# Side-chain replacements in a minibinder against a MerR family regulator

The target was a MerR family transcriptional regulator from Gammaproteobacteria.

Target sequence: MYIGAVAKQTGLSIKAIRLYEEWGLISAPIRKGRYRTYSATDIKQLLLIKEAKTLGIKLSQLKDLFTEGEQAAQLESVQQFLLNIKADFQRQISELEDKLVRLDACIDGLDTCESRA

Starting binder sequence: PTLNLPPEARLYYLALWILAMKKMKESERREKRAEREGGSEKEKREIKALREEAEAIIAYVFSNLQ

This is the structural model for those sequences.
């Protein structure tokens, strides 16, 4: 499958797919002539990368994990990675709570602004 | 298309995929070093075992992504 069809099927931009290949997040694809071809396994890996981004994992975090030294292949590094994701989710929850407080204040302000002449 | 799994299951398989990819990258680094410096038979077996472990994890993850 060529990169254009892969982009359509995965919902990823061609630029994103090329970046993931360059960073080693997927294997270098087999070429047919001047064009890259992608296997079913490549597509599943791309969907996993897309899911990681949806869950709030930054692409730079994935790149850094794969370029770490001799500790990179140990379960402890994956555990720390998951703890960092958890901390990021906790931060996002706090931000949403702050937004709700501001929204409530705005709603209350509209009630007082509707006072009669 | 998206993966059709509950969120906690997707995160679990994502963590396993990350571990497998880290193991694959480590096997590649060791293999390049062994090519330059002449690796022992023990080191060649360790590289192969690391790659096979990574491949088994990847197969497990993808068998559960339906």
């Amino acid at each position: 499958m060529y990169i254009g069809a892969v982009a359509k099927q995965t919902g990823l931009s061609i630029k994103a797919i090329r970046l993931y290949e360059e960073w080693g997040l997927i294997s270098a694809p087999i070429r047919k002539g001047r064009y890259r071809t992608y296997s079913a396994t490549d597509i599943k890996q791309l969907l996993l990368i897309k899911e990681a981004k949806t869950l709030g994992i930054k692409l730079s975090q994935l790149k850094d994990l794969f370029t770490e030294g001799e500790q990179a292949a140990q379960l402890e590094s994956v555990q720390q990675f998951l703890l960092n994701i958890k901390a990021d989710f906790q931060r996002q929850i706090s931000e949403l709570e702050d937004k709700l407080v501001r929204l409530d204040a705005c709603i209350d302000g509209l009630d007082t602004c509707e006072s009669r002449a | 298309p998206t993966l059709n799994l509950p969120p906690e299951a997707r995160l679990y398989y994502l963590a396993l995929w990350i571990l497998a990819m880290k193991k694959m990258k480590e096997s590649e680094r060791r293999e390049k070093r062994a090519e330059r410096e002449g690796g022992s038979e023990k080191e060649k077996r360790e590289i192969k075992a690391l790659r096979e472990e990574a491949e088994a994890i990847i197969a497990y993850v993808f068998s559960n992504l339906q």

All structures and outcomes here were predicted by computation, and none was measured in an assay.

1. Against the starting design, the K22→L variant won on predicted affinity by a wide margin. With lysine at this position in its first helix, the binder could not be placed reliably on the target. With leucine it took up a defined position, the new side chain resting against target L65, F66 and A73. This nonpolar patch probably accepted a hydrocarbon side chain far more readily than a charged one, which is costly to remove from water. The variant became the incumbent, the best design so far and the basis for further replacements.

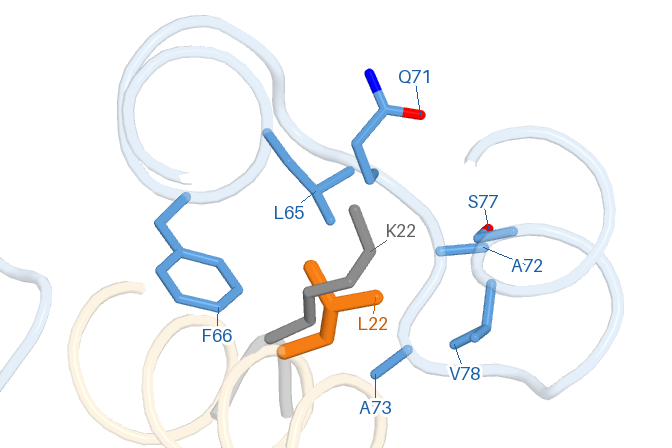
K22→L beside target residues including L65, F66 and A73, with the old side chain in gray, the new one in orange and the target's residues in blue. Here and below, any dashes link polar atoms that lie close in one sampled model; the description keeps to bonds found in a majority of the models.

2. The R36→K variant was predicted to bind about as well as the incumbent. Neither arginine nor lysine at this first-helix position made lasting contact with the target, and the exchange preserved the positive charge. Elsewhere, binder L3 lost its contact with target E51 at no evident cost. The replacement was not kept.

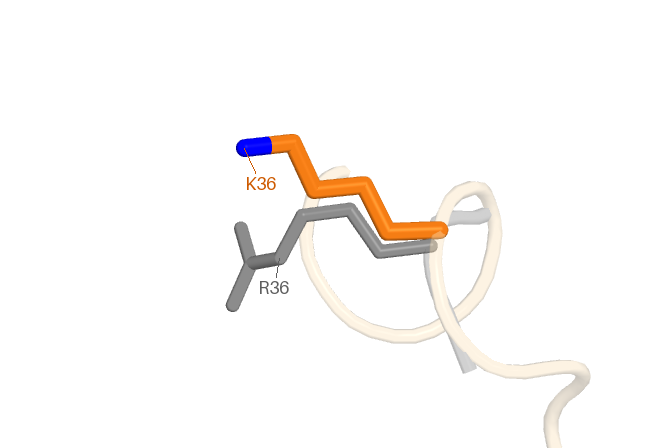
R36→K, with the old binder superimposed on the new pose and no target residue near enough to draw.

3. For the M21→V variant, modelled binding was on par with that of the incumbent. Methionine in the first helix lay against target F66, and the shorter, branched valine reached the same ring. Either nonpolar side chain apparently sufficed for this contact, and methionine stayed.

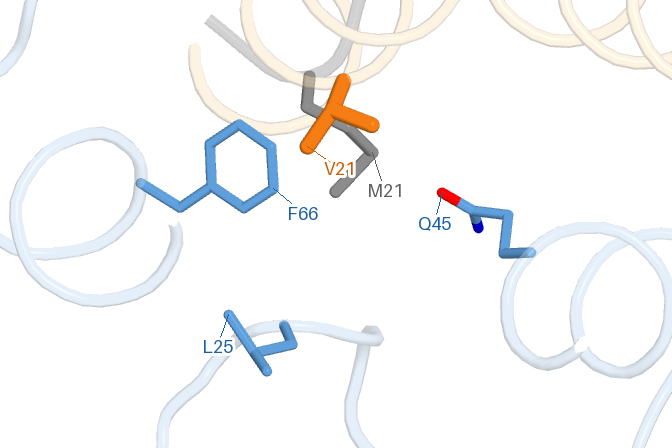
M21→V with target L25, Q45 and F66.

4. The next replacement, L14→R, greatly worsened predicted binding. Leucine in the first helix had sat against target A52, whereas the arginine variant had no dependable bound arrangement at all. A long, charged side chain was probably hard to accommodate against the methyl group of alanine, which offers a charge no compensation. Leucine was retained.

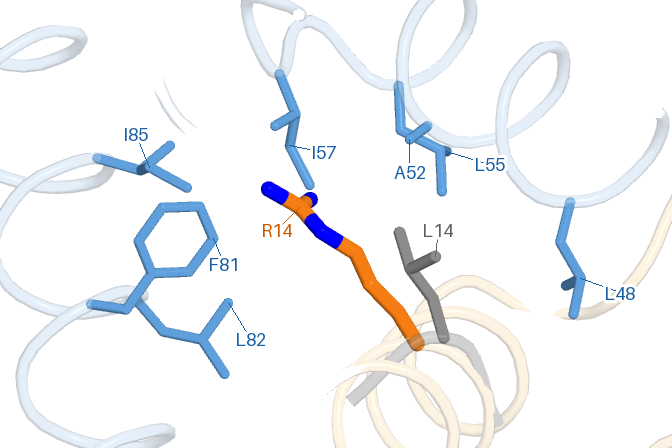
L14→R, with the variant superimposed on the earlier design's pose, among target residues including L48, A52, L55 and I57.

5. The computed binding outcome for K23→I, relative to the incumbent, was a draw. Lysine in the first helix had both touched target A73 and formed a hydrogen bond to its backbone, and isoleucine kept only the packing. Elsewhere, binder L19 met target A73, binder M21 met target L25, and binder E28 formed a hydrogen bond to target S27, while binder L3 left target E51. These gains and losses may have offset one another. The incumbent stood.

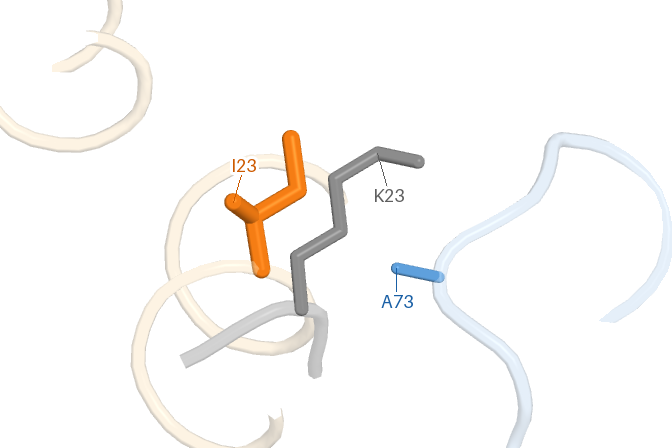
K23→I beside target A73.

6. When the binder took on K25→S, the result was no appreciable change in predicted binding. The first-helix lysine had formed a hydrogen bond to the backbone of target G24 and leaned on target F66. Serine bonded to the backbone of F66 instead, and the contact between binder L3 and target E51 disappeared. One backbone partner seemed about as useful as the other, and lysine was kept.

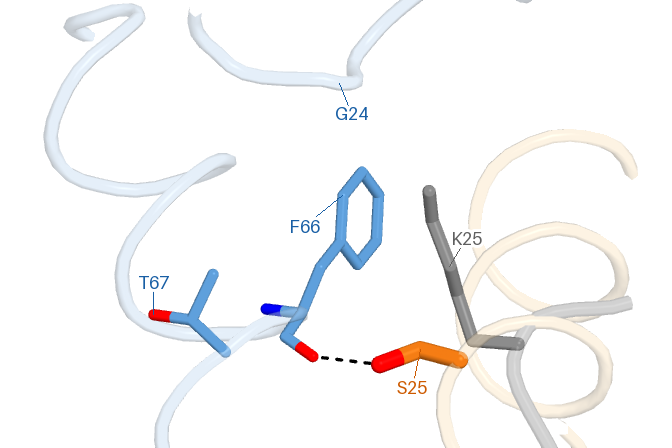
K25→S with target G24, F66 and T67.

7. Against the incumbent, the R10→L variant tied on predicted affinity. Arginine in the first helix had lain along target E51 and formed a salt bridge with it. Leucine preserved the packing without the charge pair, and binder L14 gained a contact with target L48. Either the salt bridge contributed little, as is common for ion pairs exposed to water, or the added packing made up for it. The replacement was not adopted.

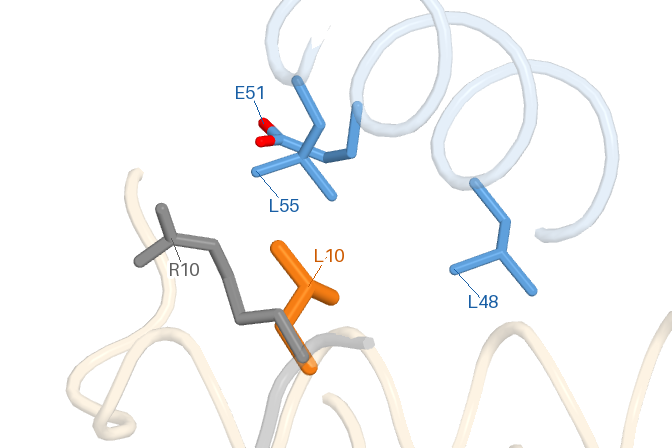
R10→L with target L48, E51 and L55.

8. The I18→M variant was expected to bind the target about as avidly as the incumbent. Isoleucine in the first helix had occupied a hydrophobic cluster formed by target L62, F66, V78 and F81. Methionine gave up L62, kept the others and added target L65 and L82. Binder M21 also reached target Q45, and binder E28 formed a hydrogen bond to target S27, but binder L3, L19 and L22 parted from target E51, V78 and F66, respectively. The flexible side chain appeared to redistribute the packing without improving it, and isoleucine remained.

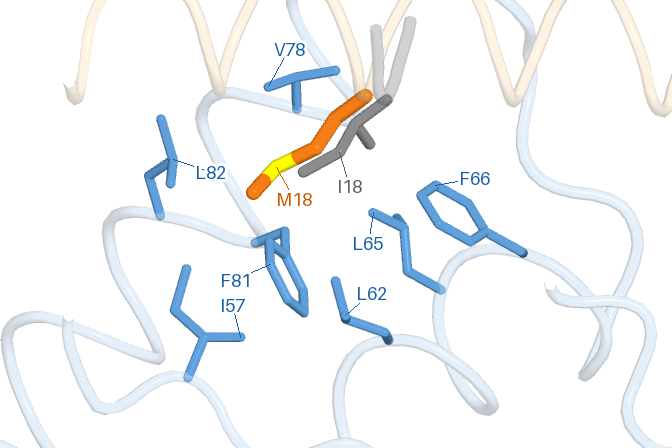
I18→M among target residues including L62, L65, F66, V78, F81 and L82.

9. For the I18→F variant, computed binding was level with that of the incumbent. The ring retained target L62, F66 and F81, lost V78, and extended to target L25, I57 and L65. Binder L3 and L14 both gained target L48, and binder W17 gained target L25, while binder K25 lost its hydrogen bond to target G24. The cluster thus seemed to tolerate nonpolar side chains of quite different shapes, with no reward for a longer set of contacts. The incumbent was unchanged.

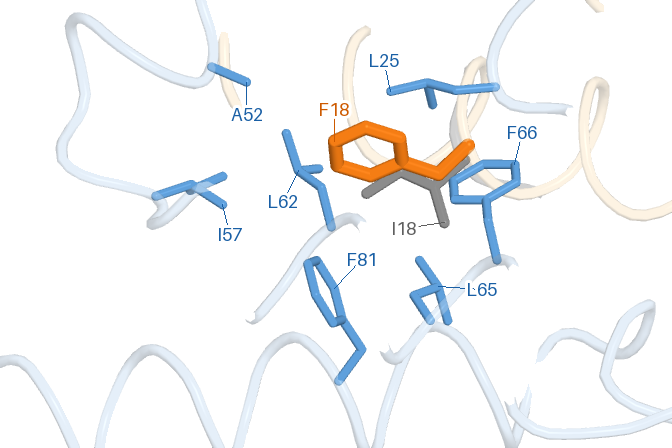
I18→F among target residues including L25, I57, L62, L65, F66 and F81.

10. The replacement L11→A improved predicted binding. Leucine in the first helix had touched target L55, whereas alanine made no persistent contact. In the second helix, the backbone of binder F62 gained a hydrogen bond to target K44, while binder I18 lost its contact with target F81. Removing bulk may have let the binder settle differently, although the contacts at position 11 alone did not explain the gain. This variant became the incumbent.

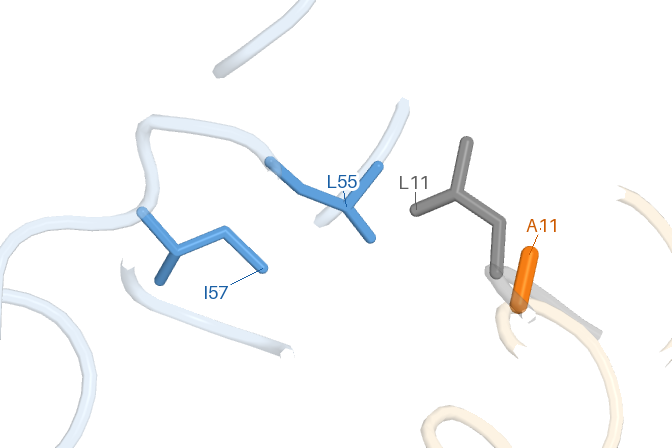
L11→A with target L55 and I57.

11. The modelled binding outcome for R10→E, compared with the new incumbent, was a loss. Glutamate still lay against target E51, but the salt bridge had given way to two negative charges close together. Since neutral leucine had been tolerated here, repulsion was a likelier cause than the missing ion pair. Arginine was retained.

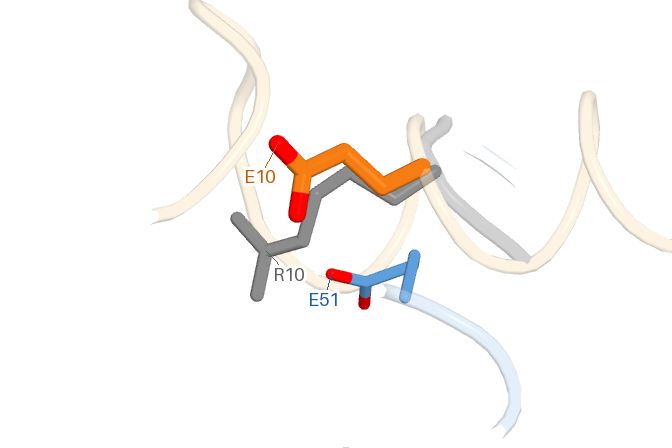
R10→E beside target E51.

12. When the binder took on L65→D, the result was weaker predicted binding. The binder's L65, in the loop after its second helix, had rested on target L48. Aspartate only grazed target K44, and the hydrogen bond from the backbone of binder F62 to that lysine was lost. A glancing approach to an opposite charge was apparently a poor substitute for contact between two leucines. The replacement was discarded.

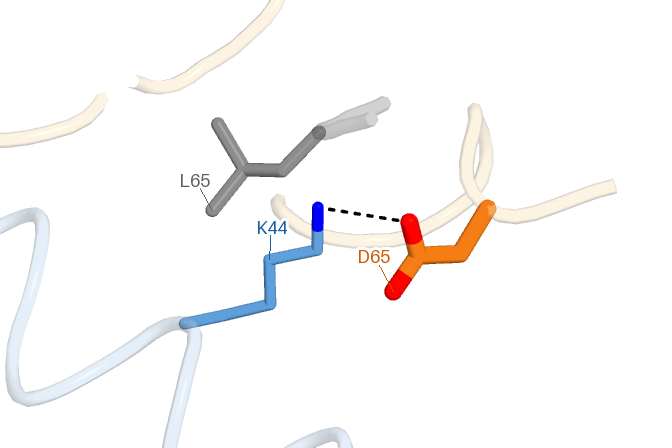
L65→D near target K44, with the old binder superimposed on the new pose.

13. Against the incumbent, the L65→H variant lost heavily on predicted affinity. Histidine gave up the loop's contact with target L48 and found no stable partner. The rest of the interface also shifted: binder L14 traded target E51 for I57, binder I18 traded target L62 for F81, binder W17 gained target L62, and binder F62 left target T41. Together with the aspartate result, this suggested that leucine helped to anchor the binder's tail, though the contacts did not show why histidine cost more. Leucine again stayed.

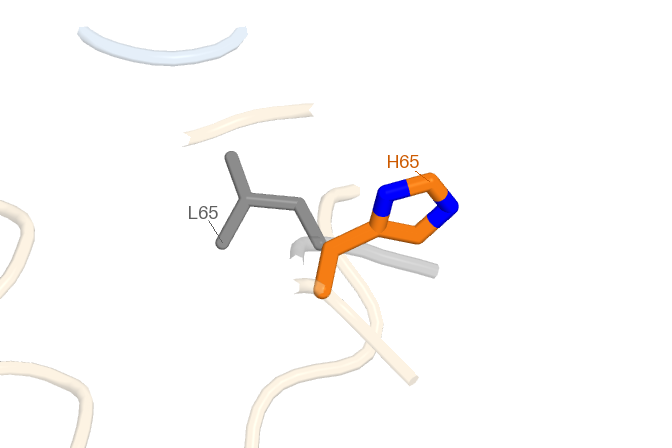
L65→H, with the old binder overlaid on the new pose and no target residue within drawing range.

14. The L22→I variant was predicted to bind about as tightly as the incumbent. Isoleucine met the same target residues as leucine, namely L65, F66 and A73, although nearby binder I18 lost touch with F66. The patch appeared to respond more to nonpolar character than to the position of the branch. Leucine was carried forward.

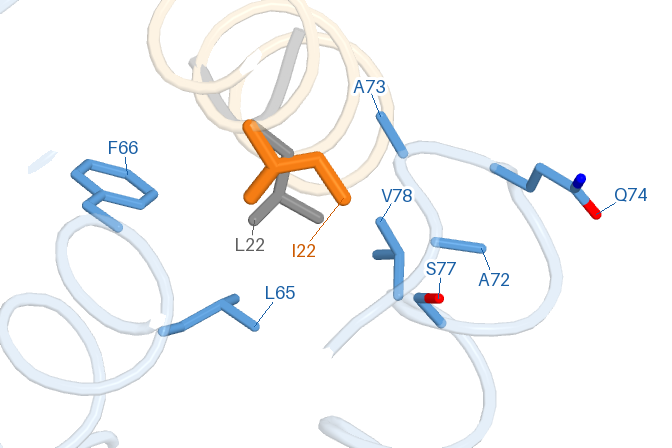
L22→I with target residues including L65, F66 and A73.

15. For the I58→F variant, modelled binding was stronger than that of the incumbent. Neither side chain at this second-helix position made sustained contact with the target. The changes lay elsewhere: binder W17 gained both packing and a hydrogen bond with target Q45, and binder L3 reached target L48. The larger ring may have altered the binder's internal packing and so presented these residues more favorably. The variant became the incumbent.

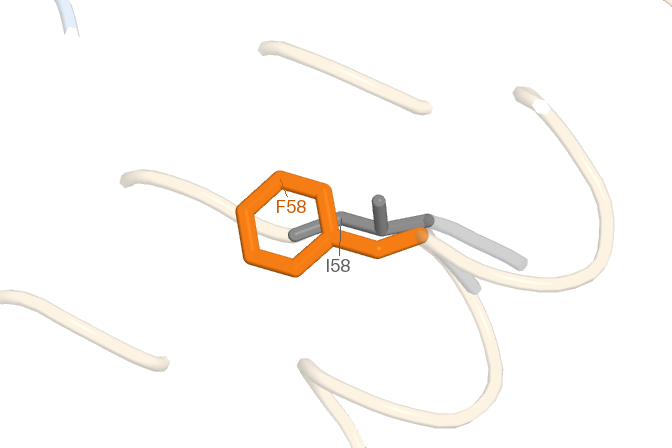
I58→F, with no target residue close enough to be shown.

16. The replacement K42→E left predicted binding essentially as it was. It reversed a charge in the second helix, but neither lysine nor glutamate engaged the target. Unlike position 10, this site had no charged target residue in contact, which probably explained its indifference. Lysine was kept.

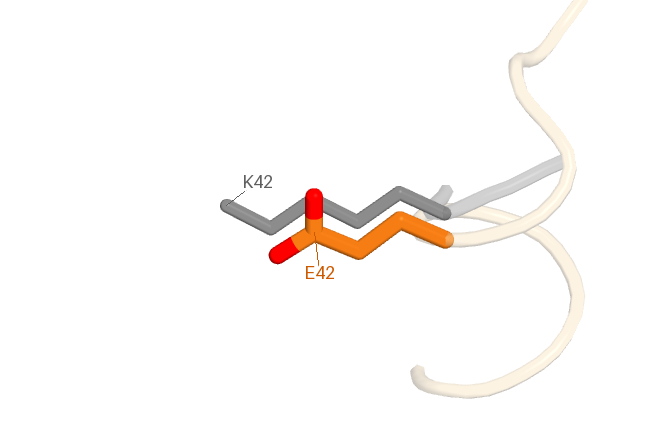
K42→E, with no target residue near enough to appear.

17. The computed binding outcome for L3→F, with the incumbent as the reference, was a gain. Leucine in the binder's N-terminal loop had lain against target L47 and L48, and phenylalanine held both while extending to target K44. Binder M21 lost its contact with target L25, and binder L65 lost one with target K44. The broad ring plausibly covered the two leucines and the hydrocarbon stem of the lysine well enough to outweigh those losses. This variant took over as the incumbent.

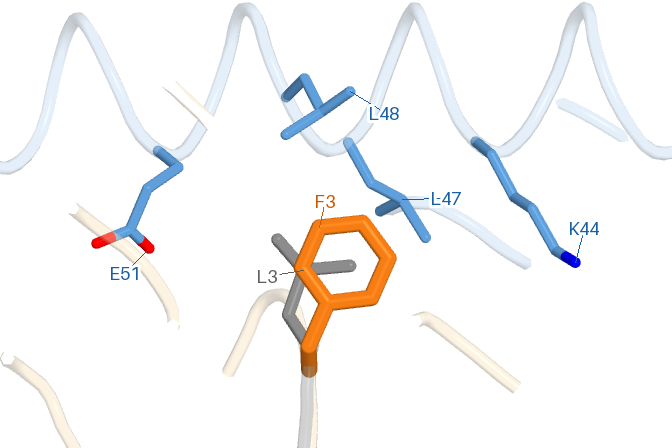
L3→F with target K44, L47, L48 and E51.

18. When the binder took on P1→G, the result was no real change in expected binding. The N-terminal proline had made no regular contact, and glycine merely brushed target L47 and K50. So light a touch at the end of the chain presumably added little, and proline remained.

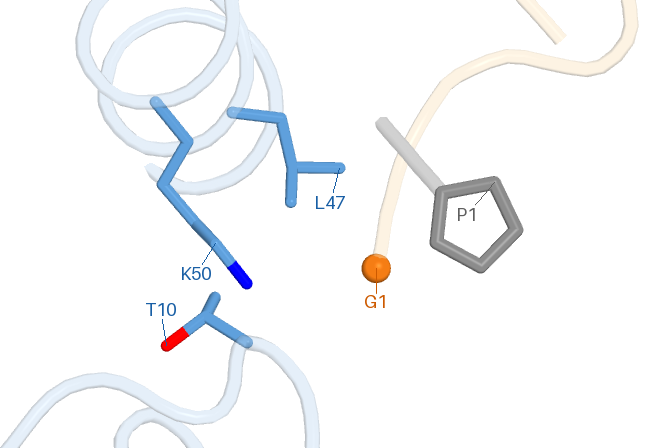
P1→G near target T10, L47 and K50, with the old binder superimposed on the new pose.

The best design overall was variant 17, which carried L3→F/L11→A/K22→L/I58→F. It had a confidently modelled interface and was predicted to bind far better than the starting design.

Final binder sequence: PTFNLPPEARAYYLALWILAMLKMKESERREKRAEREGGSEKEKREIKALREEAEAIFAYVFSNLQ

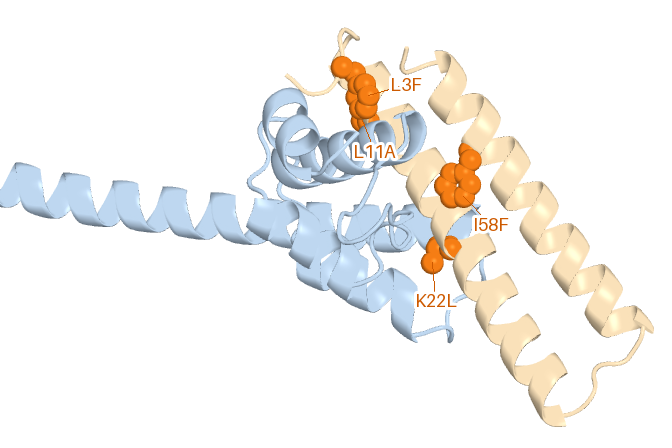
The whole final complex, with the target in pale blue, the binder in pale orange and the side chains of L3→F/L11→A/K22→L/I58→F as orange spheres.

For this target, the predictions favored a first helix with a largely nonpolar face. Binder position 22 called for an aliphatic side chain, leucine or isoleucine, against target L65 and A73, and position 14 suited leucine beside target L48 and A52. Position 18 accepted isoleucine, methionine or phenylalanine, and position 21 methionine or valine. Binder W17, against target Q45, L48, I49 and F66, and binder L19, against target Q74, L75 and V78, completed this face but were never varied. Binder K23, K25 and R29 added hydrogen bonds to the target's backbone, although each lysine could be replaced without evident cost.

Around target K44, L47 and L48, the predictions favored hydrophobic cover from both ends of the binder, with phenylalanine at position 3 and leucine at position 65, alongside binder F62. They also preferred a small alanine at position 11 and an aromatic ring at position 58, neither in steady contact with the target. The choices to avoid were lysine at binder position 22, arginine at 14, aspartate or histidine at 65, and a negative charge at 10, opposite target E51.